A leucine near the end of a helix, with a glutamate about a turn and a half before it, marked the site on the target, UPF0102 protein A3J67_02570 from the unclassified Parcubacteria group. All structures and binding effects described here were computed, and experiments might show something different.

Target sequence: MISDRITIGKIGENLAAEYLKKERYAILDRNFKTKIGELDIIAKDRKNVLVFIEVKTLAVPEKNFKTEQRIFPEDHLSPSKLKKLLRLAELYCALHGDKISSDAERRIDLVAIDLDLASGKTHIRHLENIMP

Starting minibinder, 93 residues: LSKVSKDGKATPKEQIEIIEAVKRFKEVFTNPKSTDQEKLDAITDLYLYADADLLQMLLRDLLKEHQDYAKKNGLDDEMTRKAINAMKYMLGQ

Structure prediction before any mutation:
Amino acid sequence: MISDRITIGKIGENLAAEYLKKERYAILDRNFKTKIGELDIIAKDRKNVLVFIEVKTLAVPEKNFKTEQRIFPEDHLSPSKLKKLLRLAELYCALHGDKISSDAERRIDLVAIDLDLASGKTHIRHLENIMP
Amino acid sequence: LSKVSKDGKATPKEQIEIIEAVKRFKEVFTNPKSTDQEKLDAITDLYLYADADLLQMLLRDLLKEHQDYAKKNGLDDEMTRKAINAMKYMLGQ
């Protein structure tokens, strides 16, 4: 169902935001949408590095969270998606040039979430610096 | 990351698109009924051509016109500021 997929994505994004707050990230923005795409979460880590977080959520039964041979959320990141994230990150910095210098340290991360719809249990993986 | 080739030369089609993007930016930012999304889209359209020599030539005047319009009309909202930031960024490339 389209509504179920949207709901799972929103649950995943909220879980990622709470995870990042517990990891002492400062959330700056969420759901930055443009005609060329969107950034899910923009934050600063403990070292004040600007981090653009892509969130991927899959519905996975808890018994399968650790199965090595399944498809993981991060396996769906294509080179074209990564290039789009870089373009969006640069645009974000351009729009905030009074607060973010053009040479500021920045990275793109993935927060990958397995969600068991029956139990509500989750497994979160945080992959830092997913750009080549 | 720009739509334009690495030598900065826009094709005739791209030149038309650049001129229309500048025209759209002026229309959107001088219309009090424009939404924040329309303003962001107008900025994004310029950004897509940031490497083009033609846009670089037009941006200096566009930035000044935008700043003058904002000052004359007392505009200090977020999208007006973001447009200034983005154009300054594009000019620094």
């Amino acid at each position: 169902m389209i509504s179920d997929r949207i709901t799972i994505g929103k649950i995943g994004e909220n879980l990622a935001a709470e995870y990042l707050k517990k990891e002492r990230y400062a959330i700056l923005d969420r759901n930055f949408k443009t005609k060329i795409g969107e950034l899910d979460i923009i934050a600063k880590d403990r070292k004040n590095v600007l981090v653009f977080i892509e969130v991927k959520t899959l519905a996975v039964p808890e018994k399968n969270f650790k199965t090595e041979q399944r498809i993981f959320p991060e396996d769906h990141l294509s080179p074209s998606k990564l290039k789009k994230l870089l373009r969006l990150a640069e645009l974000y910095c351009a729009l905030h040039g009074d607060k973010i210098s053009s040479d500021a340290e920045r990275r793109i991360d993935l927060v990958a979430i397995d969600l068991d719809l029956a139990s509500g249990k989750t497994h979160i993986r945080h992959l830092e610096n997913i750009m080549p | 990351l720009s739509k334009v080739s690495k030598d900065g030369k826009a094709t005739p089609k791209e030149q038309i698109e650049i001129i229309e993007a500048v025209k759209r930016f002026k229309e959107v930012f001088t219309n009090p009924k424009s939404t924040d999304q329309e303003k962001l889209d107008a900025i994004t359209d310029l950004y897509l051509y940031a490497d083009a020599d033609l846009l670089q030539m037009l941006l200096r005047d566009l930035l000044k016109e935008h700043q003058d319009y904002a000052k004359k009309n007392g505009l200090d909202d977020e999208m007006t500021r973001k447009a200034i930031n983005a154009m300054k960024y594009m000019l620094g490339q």

Binder helix 2 lay across target K35, I36, E90, L91 and L95, while helix 4 met target E90 and the stretch from A94 to D98. Each design was made by editing the baseline, the best binder up to that point, and was compared with it.

The first design combined L1→A, K82→H and N85→P and scored below the baseline. At the N-terminus, alanine gave up the contact with target E90 and only grazed R87. In helix 4, H82 added a hydrogen bond to the backbone of target L95, but P85 lost the asparagine's bonds to that backbone and to target D98. Proline may also have strained the helix, although no edit was isolated.

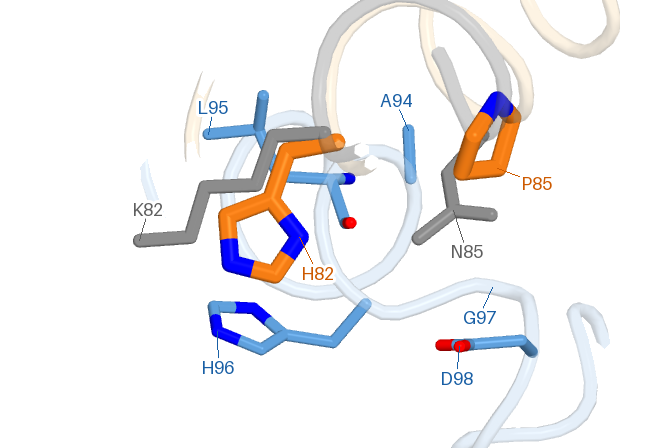
N85→P and K82→H beside target A94 to D98, with old side chains in gray, new ones in orange and target residues in blue. Here and below, any dashes link polar atoms that lie close in one sampled model; the text follows the consensus of the predictions, so the two can differ.

With R81→K and N85→L, both in helix 4, predicted affinity decreased. K81 lost a marginal contact with target D98. L85 still rested against D98 but made neither of the asparagine's hydrogen bonds, a plausible cost of replacing an amide with a hydrocarbon.

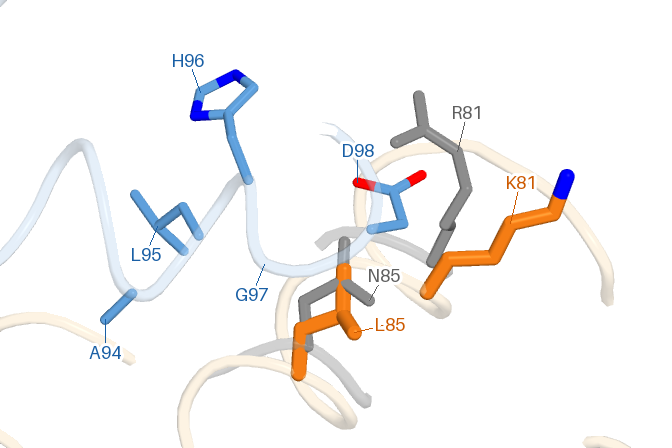
N85→L and R81→K with target A94 to D98.

The calculation strongly disfavored Y47→F, K82→E and M87→L together, and gave no reliable bound structure. In the baseline, Y47 had touched target E90 and L91, K82 had lain against target L95 and H96, and M87 had made no lasting contact. The three effects could not be separated from this design alone.

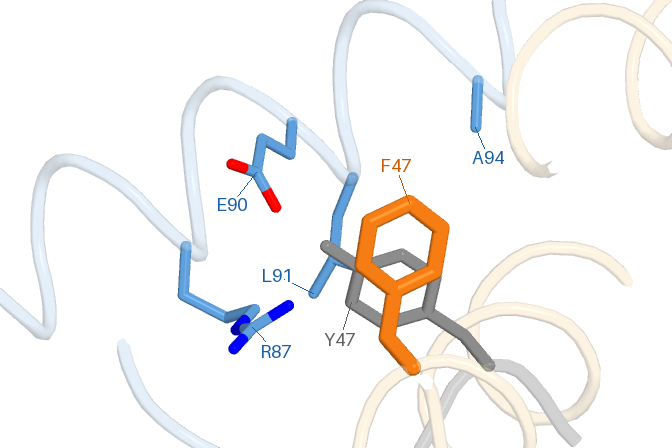
Y47→F with target R87, E90, L91 and A94.

D45→P with N85→E made a much poorer predicted binder, whose placement was uncertain. The edits removed a helix 2 aspartate that had formed a salt bridge with target K35, and put a negative charge where the asparagine had bonded to target D98. Either change, or helix distortion by proline, could have been responsible.

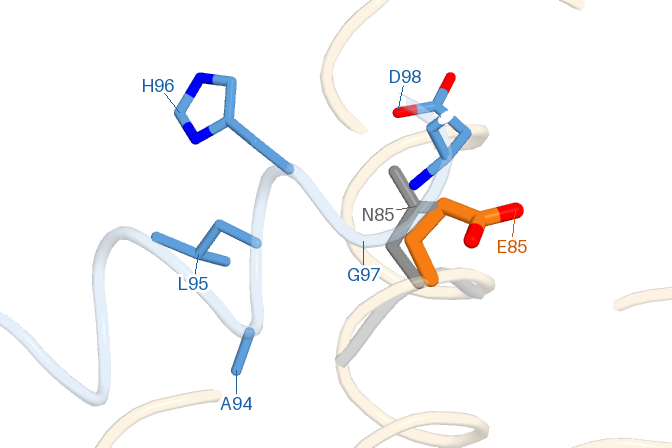
N85→E, overlaid on the earlier design's pose, with target A94 to D98.

The single edit I43→Y scored far below the baseline. The helix 2 isoleucine had packed against target L95, whereas the tyrosine design found no convincing position on the target. The space beside L95 was probably too tight for a large ring with a polar tip.

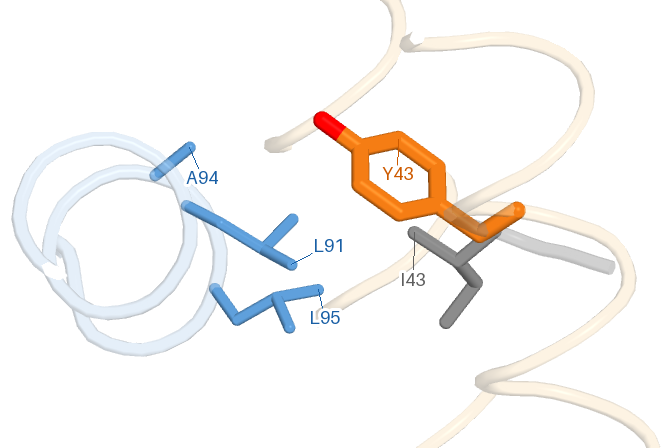
I43→Y with target L91, A94 and L95.

After I43→T, K82→R and Y89→Q, the modelled interface deteriorated sharply, leaving no trustworthy contacts to inspect. Binder I43 and K82 had both flanked target L95, and Y89 in helix 4 had bonded to target E90. A polar threonine may have suited the leucine poorly, but the other edits could also have contributed.

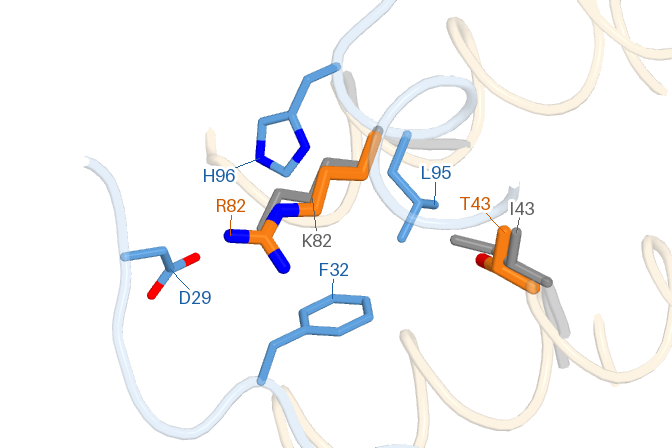
K82→R and I43→T with target D29, F32, L95 and H96.

When Y47→F was made alone, predicted affinity increased, and this design became the baseline. The helix 2 ring stayed against target E90 and L91 but lost its hydrogen bond to E90. That bond may not have repaid the cost of stripping water from the hydroxyl. The result also pointed to K82→E, M87→L or both as the source of the earlier large loss.

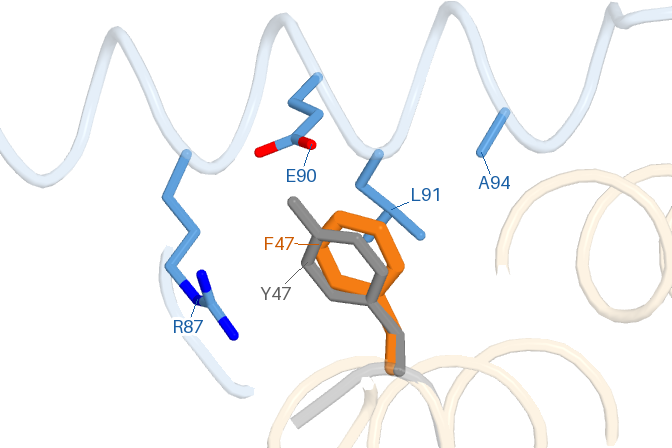
Y47→F beside target R87, E90, L91 and A94.

The pair L1→F and N85→Q was disfavored by the calculation. Position 1 exchanged packing on target L86, its partner in the new baseline, for a backbone hydrogen bond to target R87. Q85 bonded to the backbone of target D98 but lost L95 and G97, suggesting that an amide one carbon longer fitted this helix end less well.

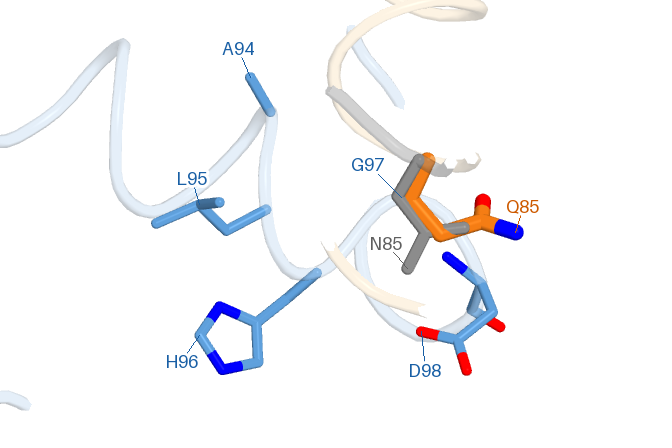
N85→Q with target A94 to D98.

K3→Y left predicted affinity essentially unchanged and was not kept. Neither side chain at this N-terminal loop position made a persistent contact with the target.

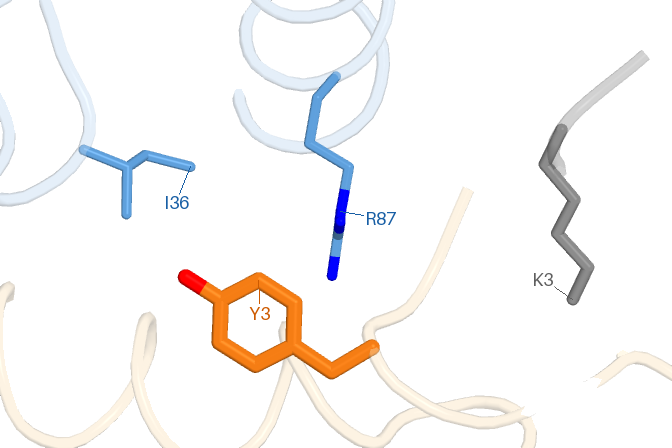
K3→Y, with the old binder overlaid on the new pose, and target I36 and R87.

A design carrying L1→Y, L40→E and N85→R was a far poorer predicted binder and could not be placed with confidence. L40 in helix 2 and N85 had both contacted target L95, so two partners of a hydrophobic side chain became charged at once. This was a likely cause, though the edits were not tested separately.

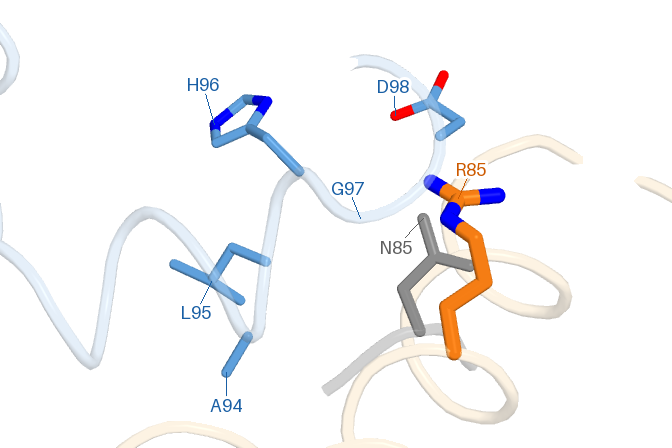
N85→R with target A94 to D98.

Y89→S scored about level with the baseline, which was retained. Serine kept the contact with target A94 but lost both the packing and the hydrogen bond to target E90. Those interactions apparently contributed little.

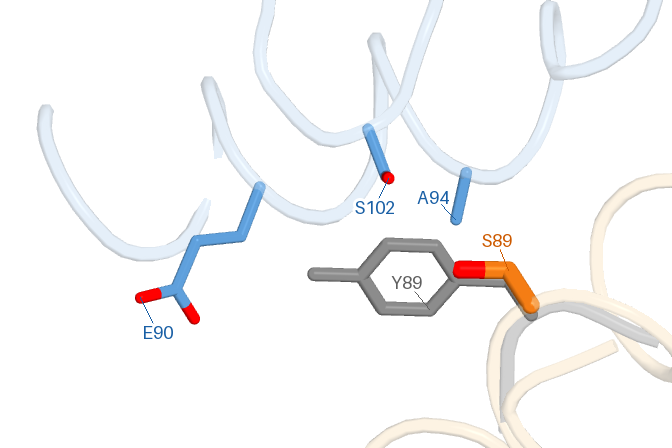
Y89→S with target E90, A94 and S102.

With L40→W and L48→F, predicted affinity decreased steeply, and no dependable complex emerged. These helix 2 leucines had rested on target L95 and I36, respectively. One or both aromatic replacements may have been too bulky to let the helix sit against the target.

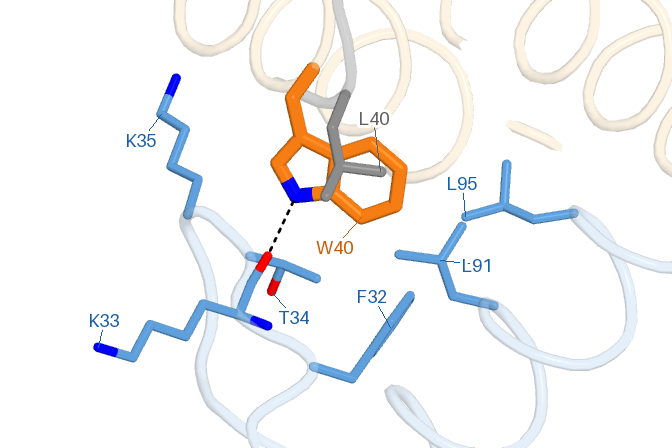
L40→W with target F32 to K35, L91 and L95.

Combining L1→F with Y89→M gave a poorer predicted binder. F1 lay against target R87 and E90 instead of L86, while M89 lost E90 and touched target A94 and S102. Since serine at 89 had given up E90 without penalty, the phenylalanine was a reasonable suspect, but methionine could not be excluded.

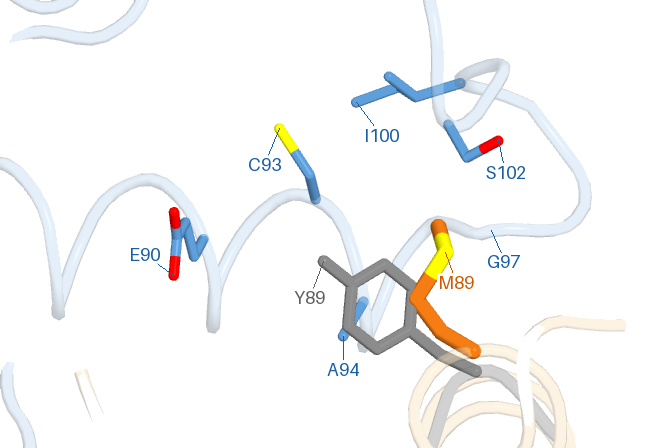
Y89→M with target E90, C93, A94, G97, I100 and S102.

On the edit L48→A, the modelled interface deteriorated. Leucine had reached target I36, and alanine made no lasting contact, which implied that covering this hydrophobic loop residue was useful.

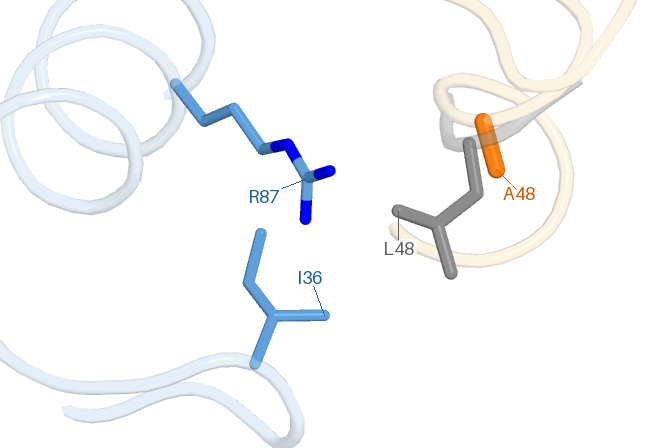
L48→A with target I36 and R87.

V4→T, D41→S and F47→E together scored far below the baseline, with the binding mode unresolved. Binder V4, in a loop, had made no regular contact, D41 had touched target K35, and F47 had covered target E90 and L91. A glutamate at 47 would be expected to repel E90 and pack poorly on L91, although its effect was not isolated.

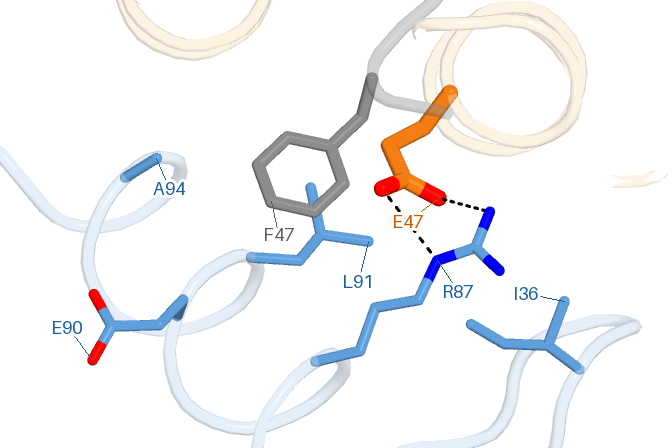
F47→E with target I36, R87, E90, L91 and A94.

The calculation was indifferent to Q37→H with Y89→N, and neither edit was carried forward. In helix 2, H37 lost a glancing contact with target K33, and the unedited D45 slipped off target K35. N89 kept only target A94, again suggesting that the tyrosine was dispensable.

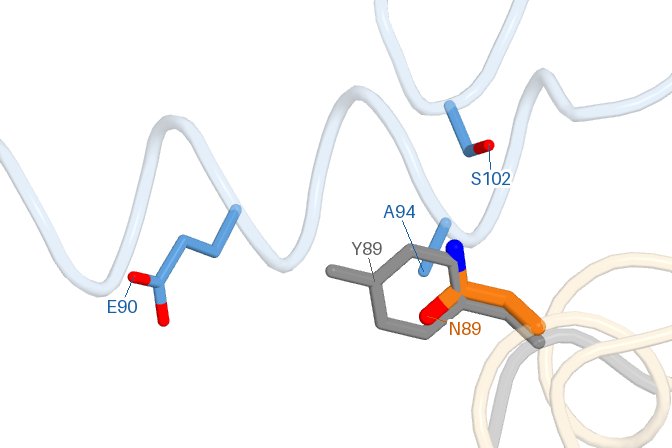
Y89→N with target E90, A94 and S102.

With T44→V and A50→K, the modelled interface improved, and both edits entered the baseline. Valine, similar in shape to threonine but nonpolar, stayed against target K35 and I36, though it lost L91, and binder D45 no longer touched K35. In the loop after helix 2, K50 formed a salt bridge with target E90, where alanine had made no stable contact. The new charge pair, the more hydrophobic surface beside I36, or both could explain the gain.

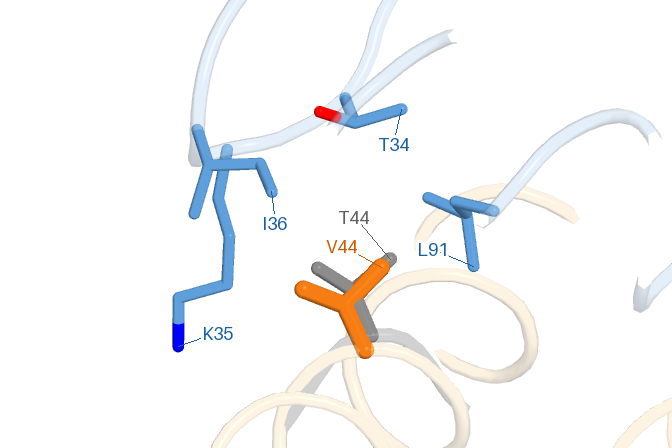
T44→V with target T34, K35, I36 and L91.

K82→Q made no appreciable difference to predicted affinity, so lysine stayed. Glutamine still lay against target L95 and replaced packing on target H96 with a hydrogen bond. A positive charge therefore seemed unnecessary here.

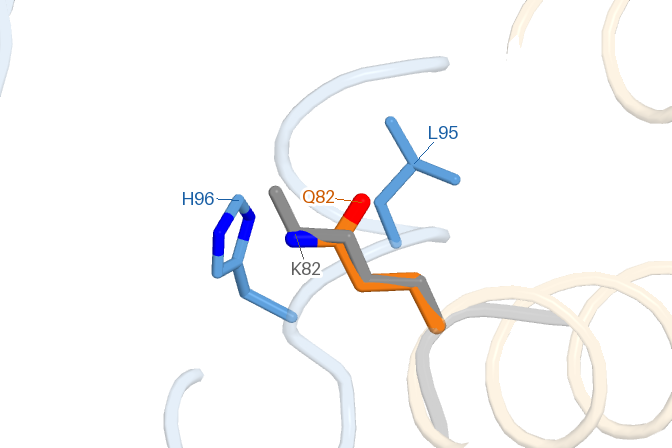
K82→Q with target L95 and H96.

The helix 2 edits Q37→R, L48→I and Y49→R were favored by the calculation and were kept. R37 brushed target T34 and K35 rather than K33 and T34, I48 met target I36 as leucine had, and position 49 remained without a regular partner. These contacts did not explain the gain.

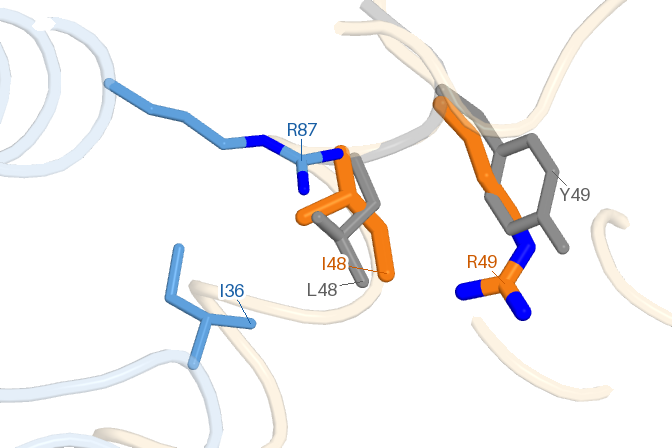
L48→I and Y49→R with target I36 and R87.

That design was the best overall. Carrying Q37→R, T44→V, Y47→F, L48→I, Y49→R and A50→K, it was a far better predicted binder than the starting design, and its interface was modelled with confidence. In it, binder V44 also reached target L91, D45 formed its salt bridge with target K35, and the backbone of binder A86 bonded to that of target A94.

Final sequence: LSKVSKDGKATPKEQIEIIEAVKRFKEVFTNPKSTDREKLDAIVDLFIRKDADLLQMLLRDLLKEHQDYAKKNGLDDEMTRKAINAMKYMLGQ

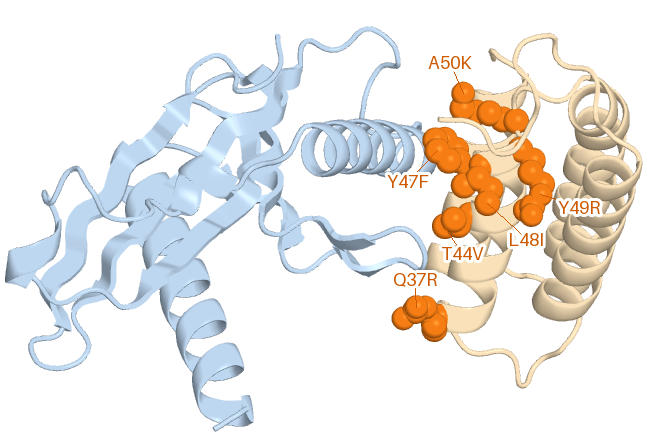
The whole final complex, with the target in pale blue, the binder in pale orange and side chains that differ from the start as orange spheres.

The predictions favored a binder that covered the target's hydrophobic patch with closely fitting nonpolar side chains: L40 and I43 against target L95, V44 and a leucine or isoleucine at 48 against target I36, and phenylalanine rather than tyrosine at 47 against target E90 and L91. Around this patch, the best design paired binder D45 with target K35 and K50 with target E90, and used N85 to bond to the target's L95 backbone and D98. Every design that replaced N85 scored below its baseline, though each carried other edits too. Position 82 accepted glutamine, and position 89 accepted small polar residues. The calculation disfavored tyrosine at 43 and alanine at 48. With less certainty, because the edits came in combinations, it also argued against aromatic bulk at 40 and 48, acidic residues at 40, 47 or 82, and proline in the contacting helices.